The binder covers a face of β-strands and adjoining loops on a PepSY domain-containing protein from Microvirga. Exposed aromatic rings share this surface with a cluster of acidic side chains and several arginines. The binder, a 70-residue miniprotein, meets it with its N-terminal loop and its first and third helices.

Target sequence: MTEGLTAAELLQRAHTLSQRLEGAGIWNQIRLFREDGITVLARVPGEYWEIDLLEDGTTDVEVFRTAGDLEDESSIERLISEFGEKPKH

Starting binder sequence: MYLSDEAVEHVRELKIKSVKILESPNAEEIYRELLQEVAEKVGGYSESFLQQHAEAFVRRRKRYLARKAQ

Here is the predicted structure of the unmutated complex.
Amino acid sequence: MTEGLTAAELLQRAHTLSQRLEGAGIWNQIRLFREDGITVLARVPGEYWEIDLLEDGTTDVEVFRTAGDLEDESSIERLISEFGEKPKH
Amino acid sequence: MYLSDEAVEHVRELKIKSVKILESPNAEEIYRELLQEVAEKVGGYSESFLQQHAEAFVRRRKRYLARKAQ
């Protein structure tokens, strides 16, 4: 039999992870989306994290990049001015 | 630049709905429809962000089905 984790053990793992994230100043939430695990959500600049702590003792991490708002024209202009070919004047 | 609180709310709703369809034979098509619905409500998601969610669902579903089969 593969050893699994109890609900109490999963909750303790989620709490410990959440406390580590809080200590690092990282926004996070504990959510129950799946019957077989507990999810910790985290948000940092440019990235959104979904961390699934599962009954079989594994952890699935999905990271979604939110970097670069192309609607921010100042960012585009900075890119061009900093790394683009400079006009000859 | 953080994902907004509103966008997080809609992504959480998406995840809730997505776990309900993991065993559906048309799960990937259903998920893309759900994702499009969320994108229309929020309006702030890039095409790259939406594609990342679509690909992540495919991988998550494969892992789920593999574990269930064991």

All structures here are models, and the changes in binding are estimated from them without experimental testing. Each mutant of the binder is made from, and compared with, the current lead, the best design up to that point.

What does Leu22Trp do in helix 1?

Predicted affinity falls. Leu22 has no stable contact with the target, and the tryptophan mutant cannot be placed reliably, so the contacts leave the loss unexplained.

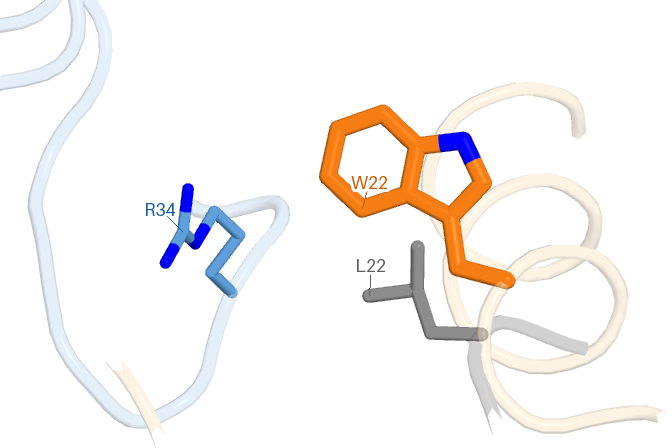
Leu22Trp overlaid on the earlier pose near target Arg34, with the old side chain gray, the new orange and target residues blue. Only one of the repeated predictions is pictured each time, with dashes for its possible hydrogen bonds; the text goes by what most predictions agree on, which may be fewer bonds.

What happens with Arg12Ala?

Predicted affinity holds about level, and the current lead stays. In helix 1, Arg12 hydrogen-bonds to target Gln29 and rests on target Phe33 and Leu41, but lies near the target's positive Arg31. Alanine gives up these contacts and the binder shifts. Relief from repulsion may offset the lost packing.

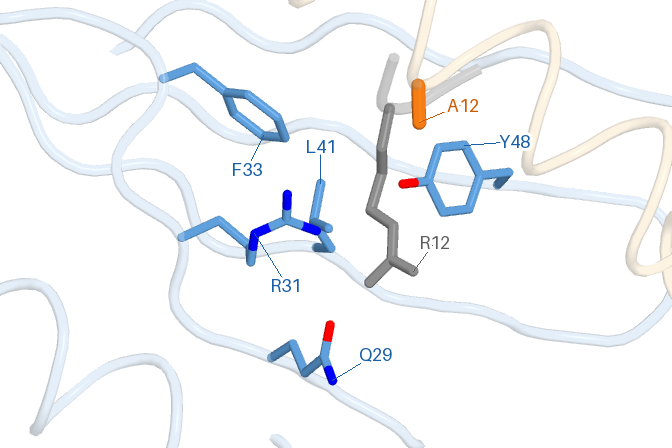
Arg12Ala with target Gln29, Arg31, Phe33 and Leu41.

How does Val19Glu fare?

It is inferior by the score. Val19, in helix 1, leans against target Arg34. Glutamate could in principle pair with that arginine, yet no dependable complex emerges. A charge may be a poor substitute for nonpolar contact here.

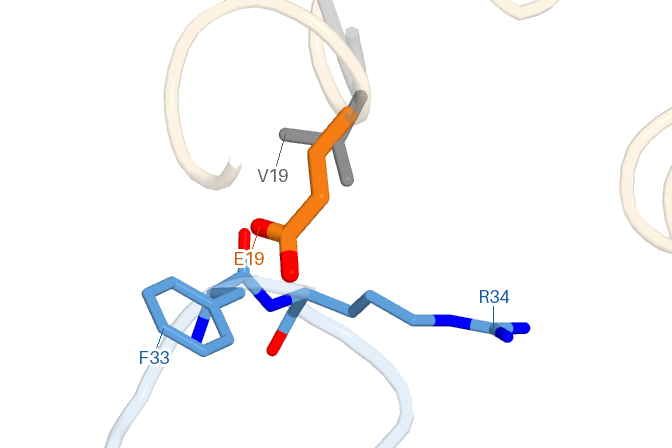
Val19Glu on the earlier pose, beside target Phe33 and Arg34.

What follows from Arg60Leu in helix 3?

The mutant is predicted to bind more weakly. Arg60 forms a salt bridge with target Glu50, which leucine cannot do, and the binder's placement becomes uncertain. This acidic patch probably favors a positive partner.

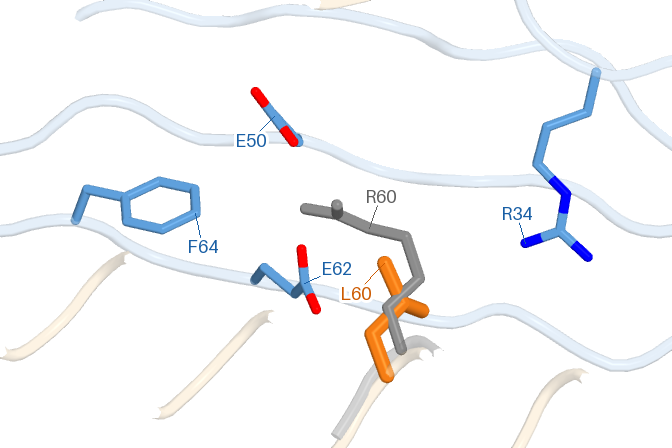
Arg60Leu on the earlier pose, with target Glu50, Glu62 and Phe64.

What about Lys15Tyr/Arg60Asn?

Predicted affinity falls. Lys15, in helix 1, lies against target Phe33 and bridges to target Glu50 and Asp52, while binder Arg60 also pairs with that glutamate. The neutral replacements yield no convincing complex, plausibly for lack of charge pairing, though their effects cannot be separated.

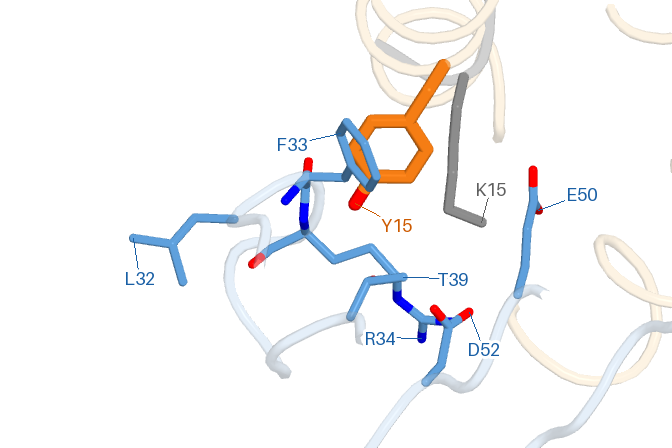
Lys15Tyr on the earlier pose, with target Phe33, Glu50 and Asp52.

How does the far end of helix 3 respond to Tyr64Gln/Arg67His?

The pair is inferior by the score. Tyr64 only grazes target Arg34 and Asp36, whereas Arg67 makes salt bridges to target Asp56 and Asp60. Histidine is shorter and mostly neutral, which might explain the mutant's uncertain placement, but either mutation could contribute.

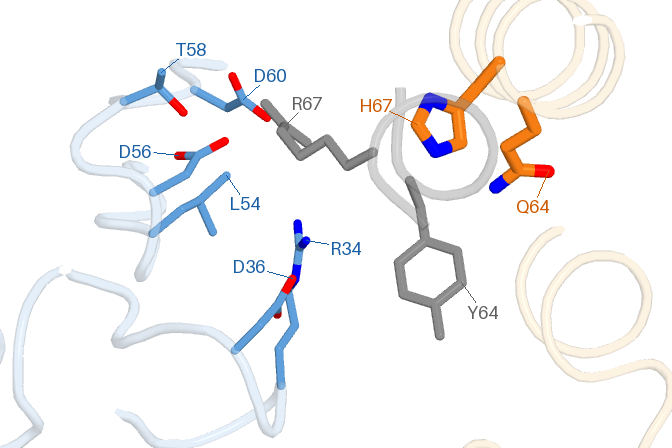
Tyr64Gln/Arg67His on the earlier pose, near target Arg34, Asp36, Asp56 and Asp60.

What is the effect of Lys15Arg?

Predicted affinity rises sharply, and this mutant becomes the current lead. Arginine keeps the contact with target Phe33 and the salt bridges to target Glu50 and Asp52, despite approaching target Arg34. Its broad guanidinium group may span the carboxylates better than lysine's amine. Nearby, binder Val19 gains packing against target Phe33, as does binder Arg60 against target Glu50.

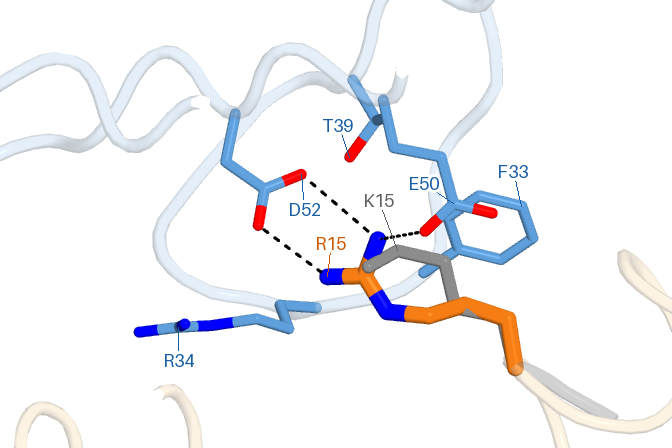
Lys15Arg among target Phe33, Arg34, Glu50 and Asp52.

How does Phe49Trp compare?

It is far inferior by the score. Phe49, in helix 3, sits against target Phe64 and Thr66. With tryptophan there is no trustworthy bound arrangement, suggesting that the larger ring does not fit.

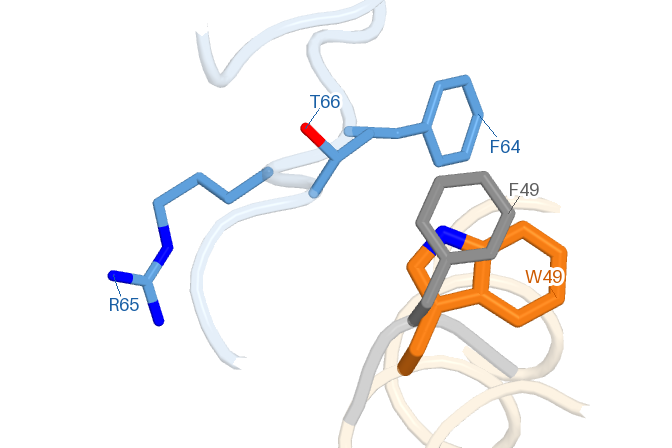
Phe49Trp on the earlier pose, beside target Phe64, Arg65 and Thr66.

What does Arg59Ala do?

Predicted affinity falls steeply. Alanine removes a salt bridge from helix 3 to target Glu62, and the binder no longer settles into a clear position. That charge pair appears to be an important anchor.

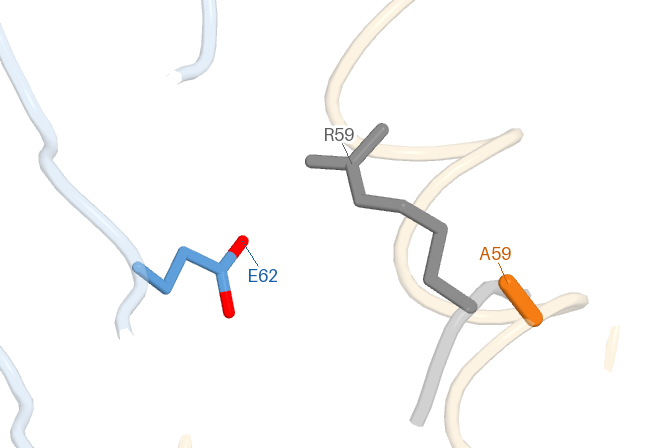
Arg59Ala next to target Glu62.

And Gln52Met/Arg59Glu?

This mutant is predicted to bind far more weakly, with no reliable placement. Gln52, in helix 3, contacts target Phe64 and hydrogen-bonds to the backbone of target Arg65. Methionine lacks its amide, and Glu59 would face the like charge of target Glu62. Given the alanine result, losing binder Arg59 could be enough.

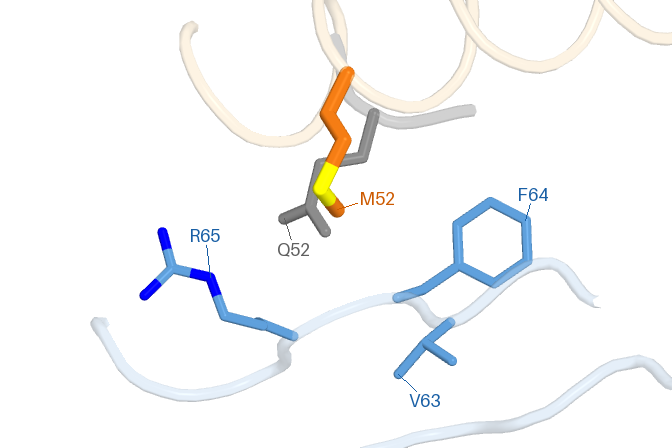
Gln52Met on the earlier pose, with target Val63, Phe64 and Arg65.

What comes of Arg12Ser?

It is superior by the score and is carried forward. Serine retains contact with target Phe33 and hydrogen-bonds to target Arg31, where arginine brought a like charge. Binder Glu9 now also pairs with that target arginine, and binder Val8 reaches target Trp27. Since alanine made little difference in an earlier background, the hydroxyl may add something beyond removing repulsion.

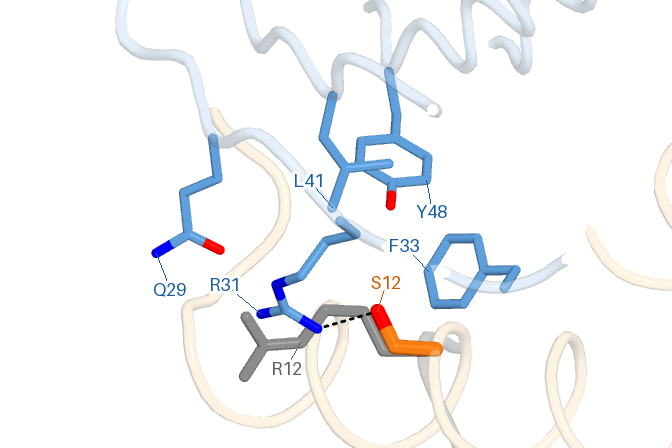
Arg12Ser with target Gln29, Arg31, Phe33 and Leu41.

How does Tyr2Ile/Arg15Leu fare?

Predicted affinity falls greatly, and the complex is poorly defined. Tyr2, in the N-terminal loop, lies across target Arg43, Val44 and Pro45, while Arg15 pairs with target Glu50 and Asp52. Ring and charge disappear together, so neither loss can be singled out.

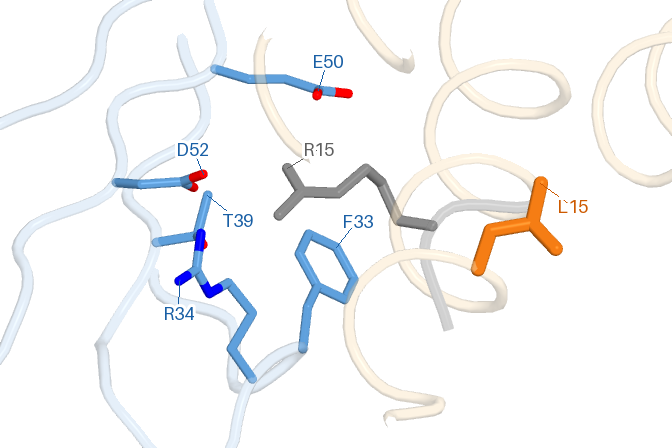
Arg15Leu on the earlier pose, with target Phe33, Glu50 and Asp52.

What does Tyr2Ser do by itself?

The mutant is predicted to bind much more weakly and cannot be positioned with confidence. Serine keeps a hydroxyl but is probably too small to cover target Arg43, Val44 and Pro45 as the ring does.

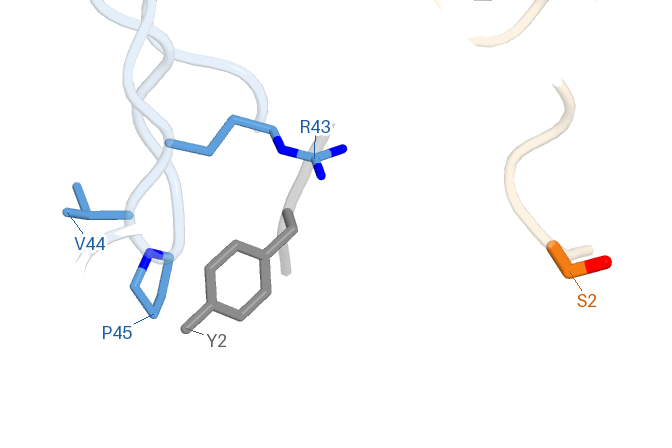
Tyr2Ser on the earlier pose, near target Arg43, Val44 and Pro45.

What happens with Leu22Trp/Tyr45Leu?

This mutant is predicted to bind more tightly and becomes the current lead. Unlike leucine, Trp22 rests against target Arg34, and aromatic rings generally suit arginine. Binder loop position 45 has no steady target contact before or after. Binder His53 gains a hydrogen bond to target Glu50, and binder Phe49 meets target Tyr48. Leu22Trp alone was unfavorable in the starting design, so the gain may depend on Tyr45Leu or on the mutations adopted since.

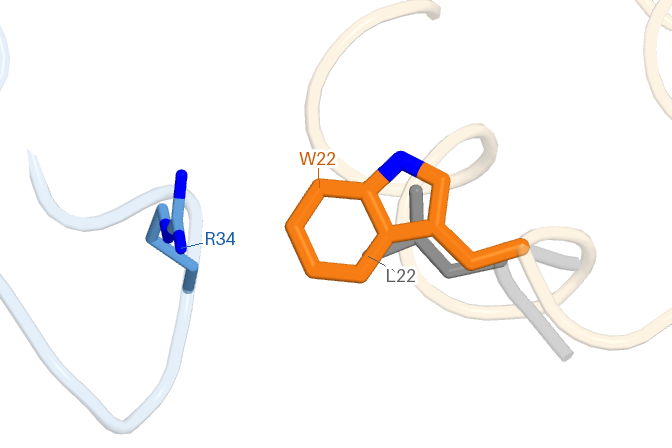
Leu22Trp beside target Arg34.

What is the effect of Gln52Asp?

Predicted affinity is essentially unchanged, and glutamine stays. Aspartate preserves the contact with target Phe64 and the hydrogen bond to the backbone of target Arg65, adding a salt bridge to that arginine. The cost of stripping water from the charges may cancel the benefit.

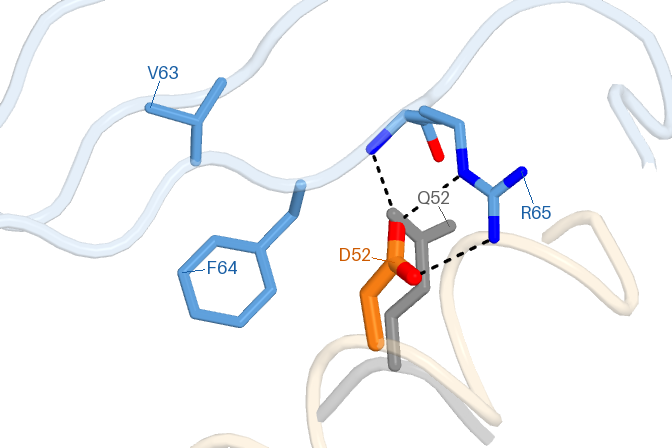
Gln52Asp with target Val63, Phe64 and Arg65.

How does Phe49Val/Arg67Met compare?

By the score, it is far inferior. Valine loses the ring's packing against target Tyr48, Phe64 and Thr66 and merely brushes target Gly68. Methionine gives up the salt bridge to target Asp56. The binder shifts, perhaps because both ends of helix 3 lose their hold.

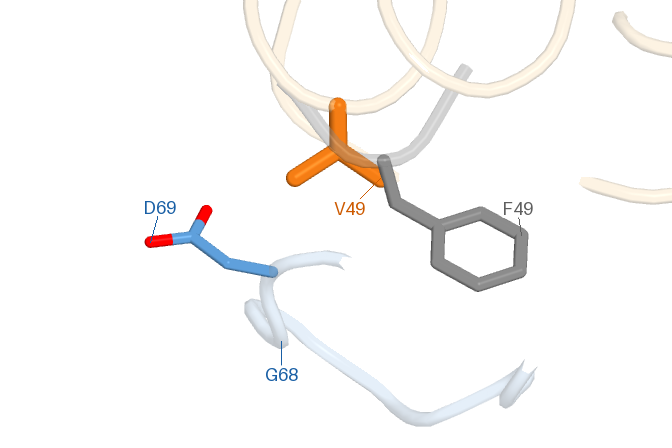
Phe49Val near target Gly68 and Asp69, with the old binder overlaid on the new pose.

What follows from Ser12Glu/Arg15Met?

Predicted affinity falls. Glu12 forms a salt bridge with target Arg31, but binder Glu9 loses its own. Met15 still touches target Phe33 but cannot pair with target Glu50 and Asp52. That missing charge is a likely cause, although it is not isolated here.

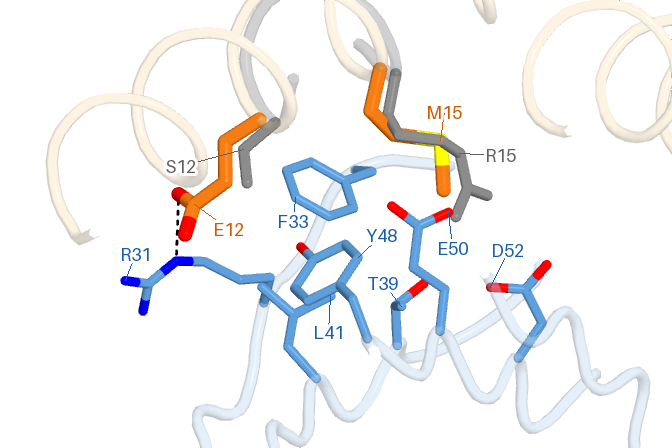
Ser12Glu/Arg15Met with target Arg31, Phe33, Glu50 and Asp52.

What about Tyr2Glu/Arg59Ile?

The pair is predicted to bind more weakly. Glu2 only skims the target patch that tyrosine covers, and Ile59 trades the salt bridge to target Glu62 for a glancing contact. Both losses could matter, judging by the single mutants at these positions.

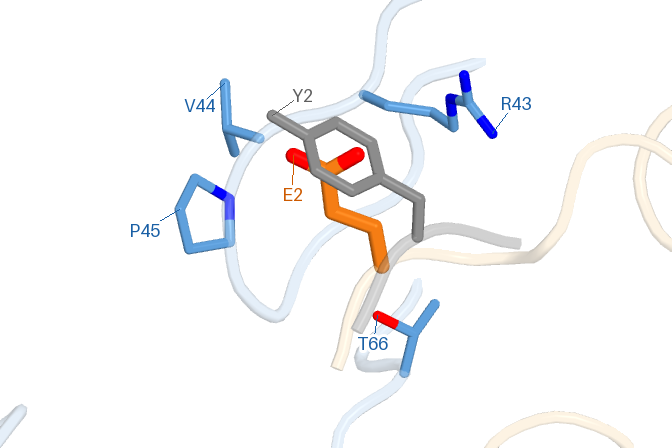
Tyr2Glu with target Arg43, Val44, Pro45 and Thr66.

What does Glu47Asp do?

It is about equal by the score and is not kept. Neither side chain makes a lasting target contact from this spot in helix 3, which probably explains why shortening it matters little.

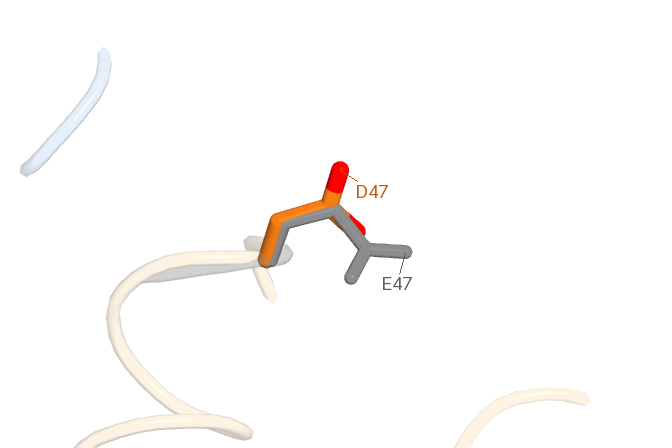
Glu47Asp, with no target residue close enough to draw.

The best design overall carries Arg12Ser/Lys15Arg/Leu22Trp/Tyr45Leu. It has a confidently modeled interface and is predicted to bind far more tightly than the start.

Final binder sequence: MYLSDEAVEHVSELRIKSVKIWESPNAEEIYRELLQEVAEKVGGLSESFLQQHAEAFVRRRKRYLARKAQ

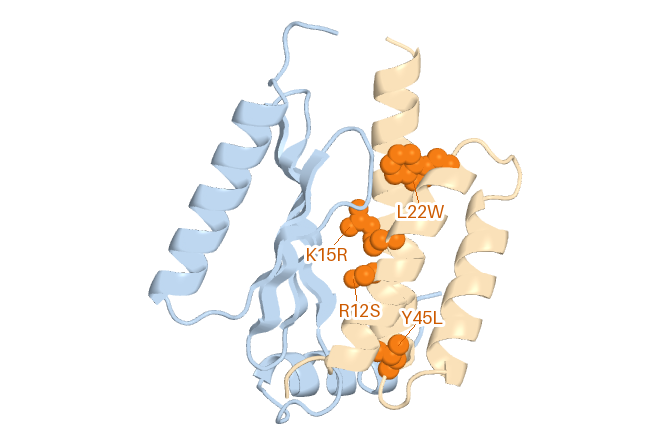
The final complex, with the target pale blue, the binder pale orange and side chains that differ from the start as orange spheres.

What, then, does this target want from a binder?

The predictions favor positive side chains facing its acidic cluster. Arginine is preferred to lysine at binder position 15, where it joins binder Arg60 in pairing with target Glu50 and Asp52. Along helix 3, Arg59, Arg63 and Arg67 together engage target Glu62, Asp60 and Asp56. Beside target Arg31, the preference turns to a small hydrogen-bonding residue, binder Ser12, with binder Glu9 supplying the opposite charge.

The models also favor aromatic packing: binder Tyr2 over target Arg43 to Pro45, and binder Phe49 against target Tyr48, Phe64 and Thr66. Binder Trp22 is supported only alongside the other retained mutations, while position 52 accepts either glutamine or aspartate to bond with the target backbone.

The predictions argue against removing the binder's positive charges at 59 and 60, and probably at 15 and 67, where the evidence comes from paired mutations. They also disfavor shrinking its Tyr2, replacing its Phe49 with a larger or probably a smaller side chain, and putting glutamate at position 19.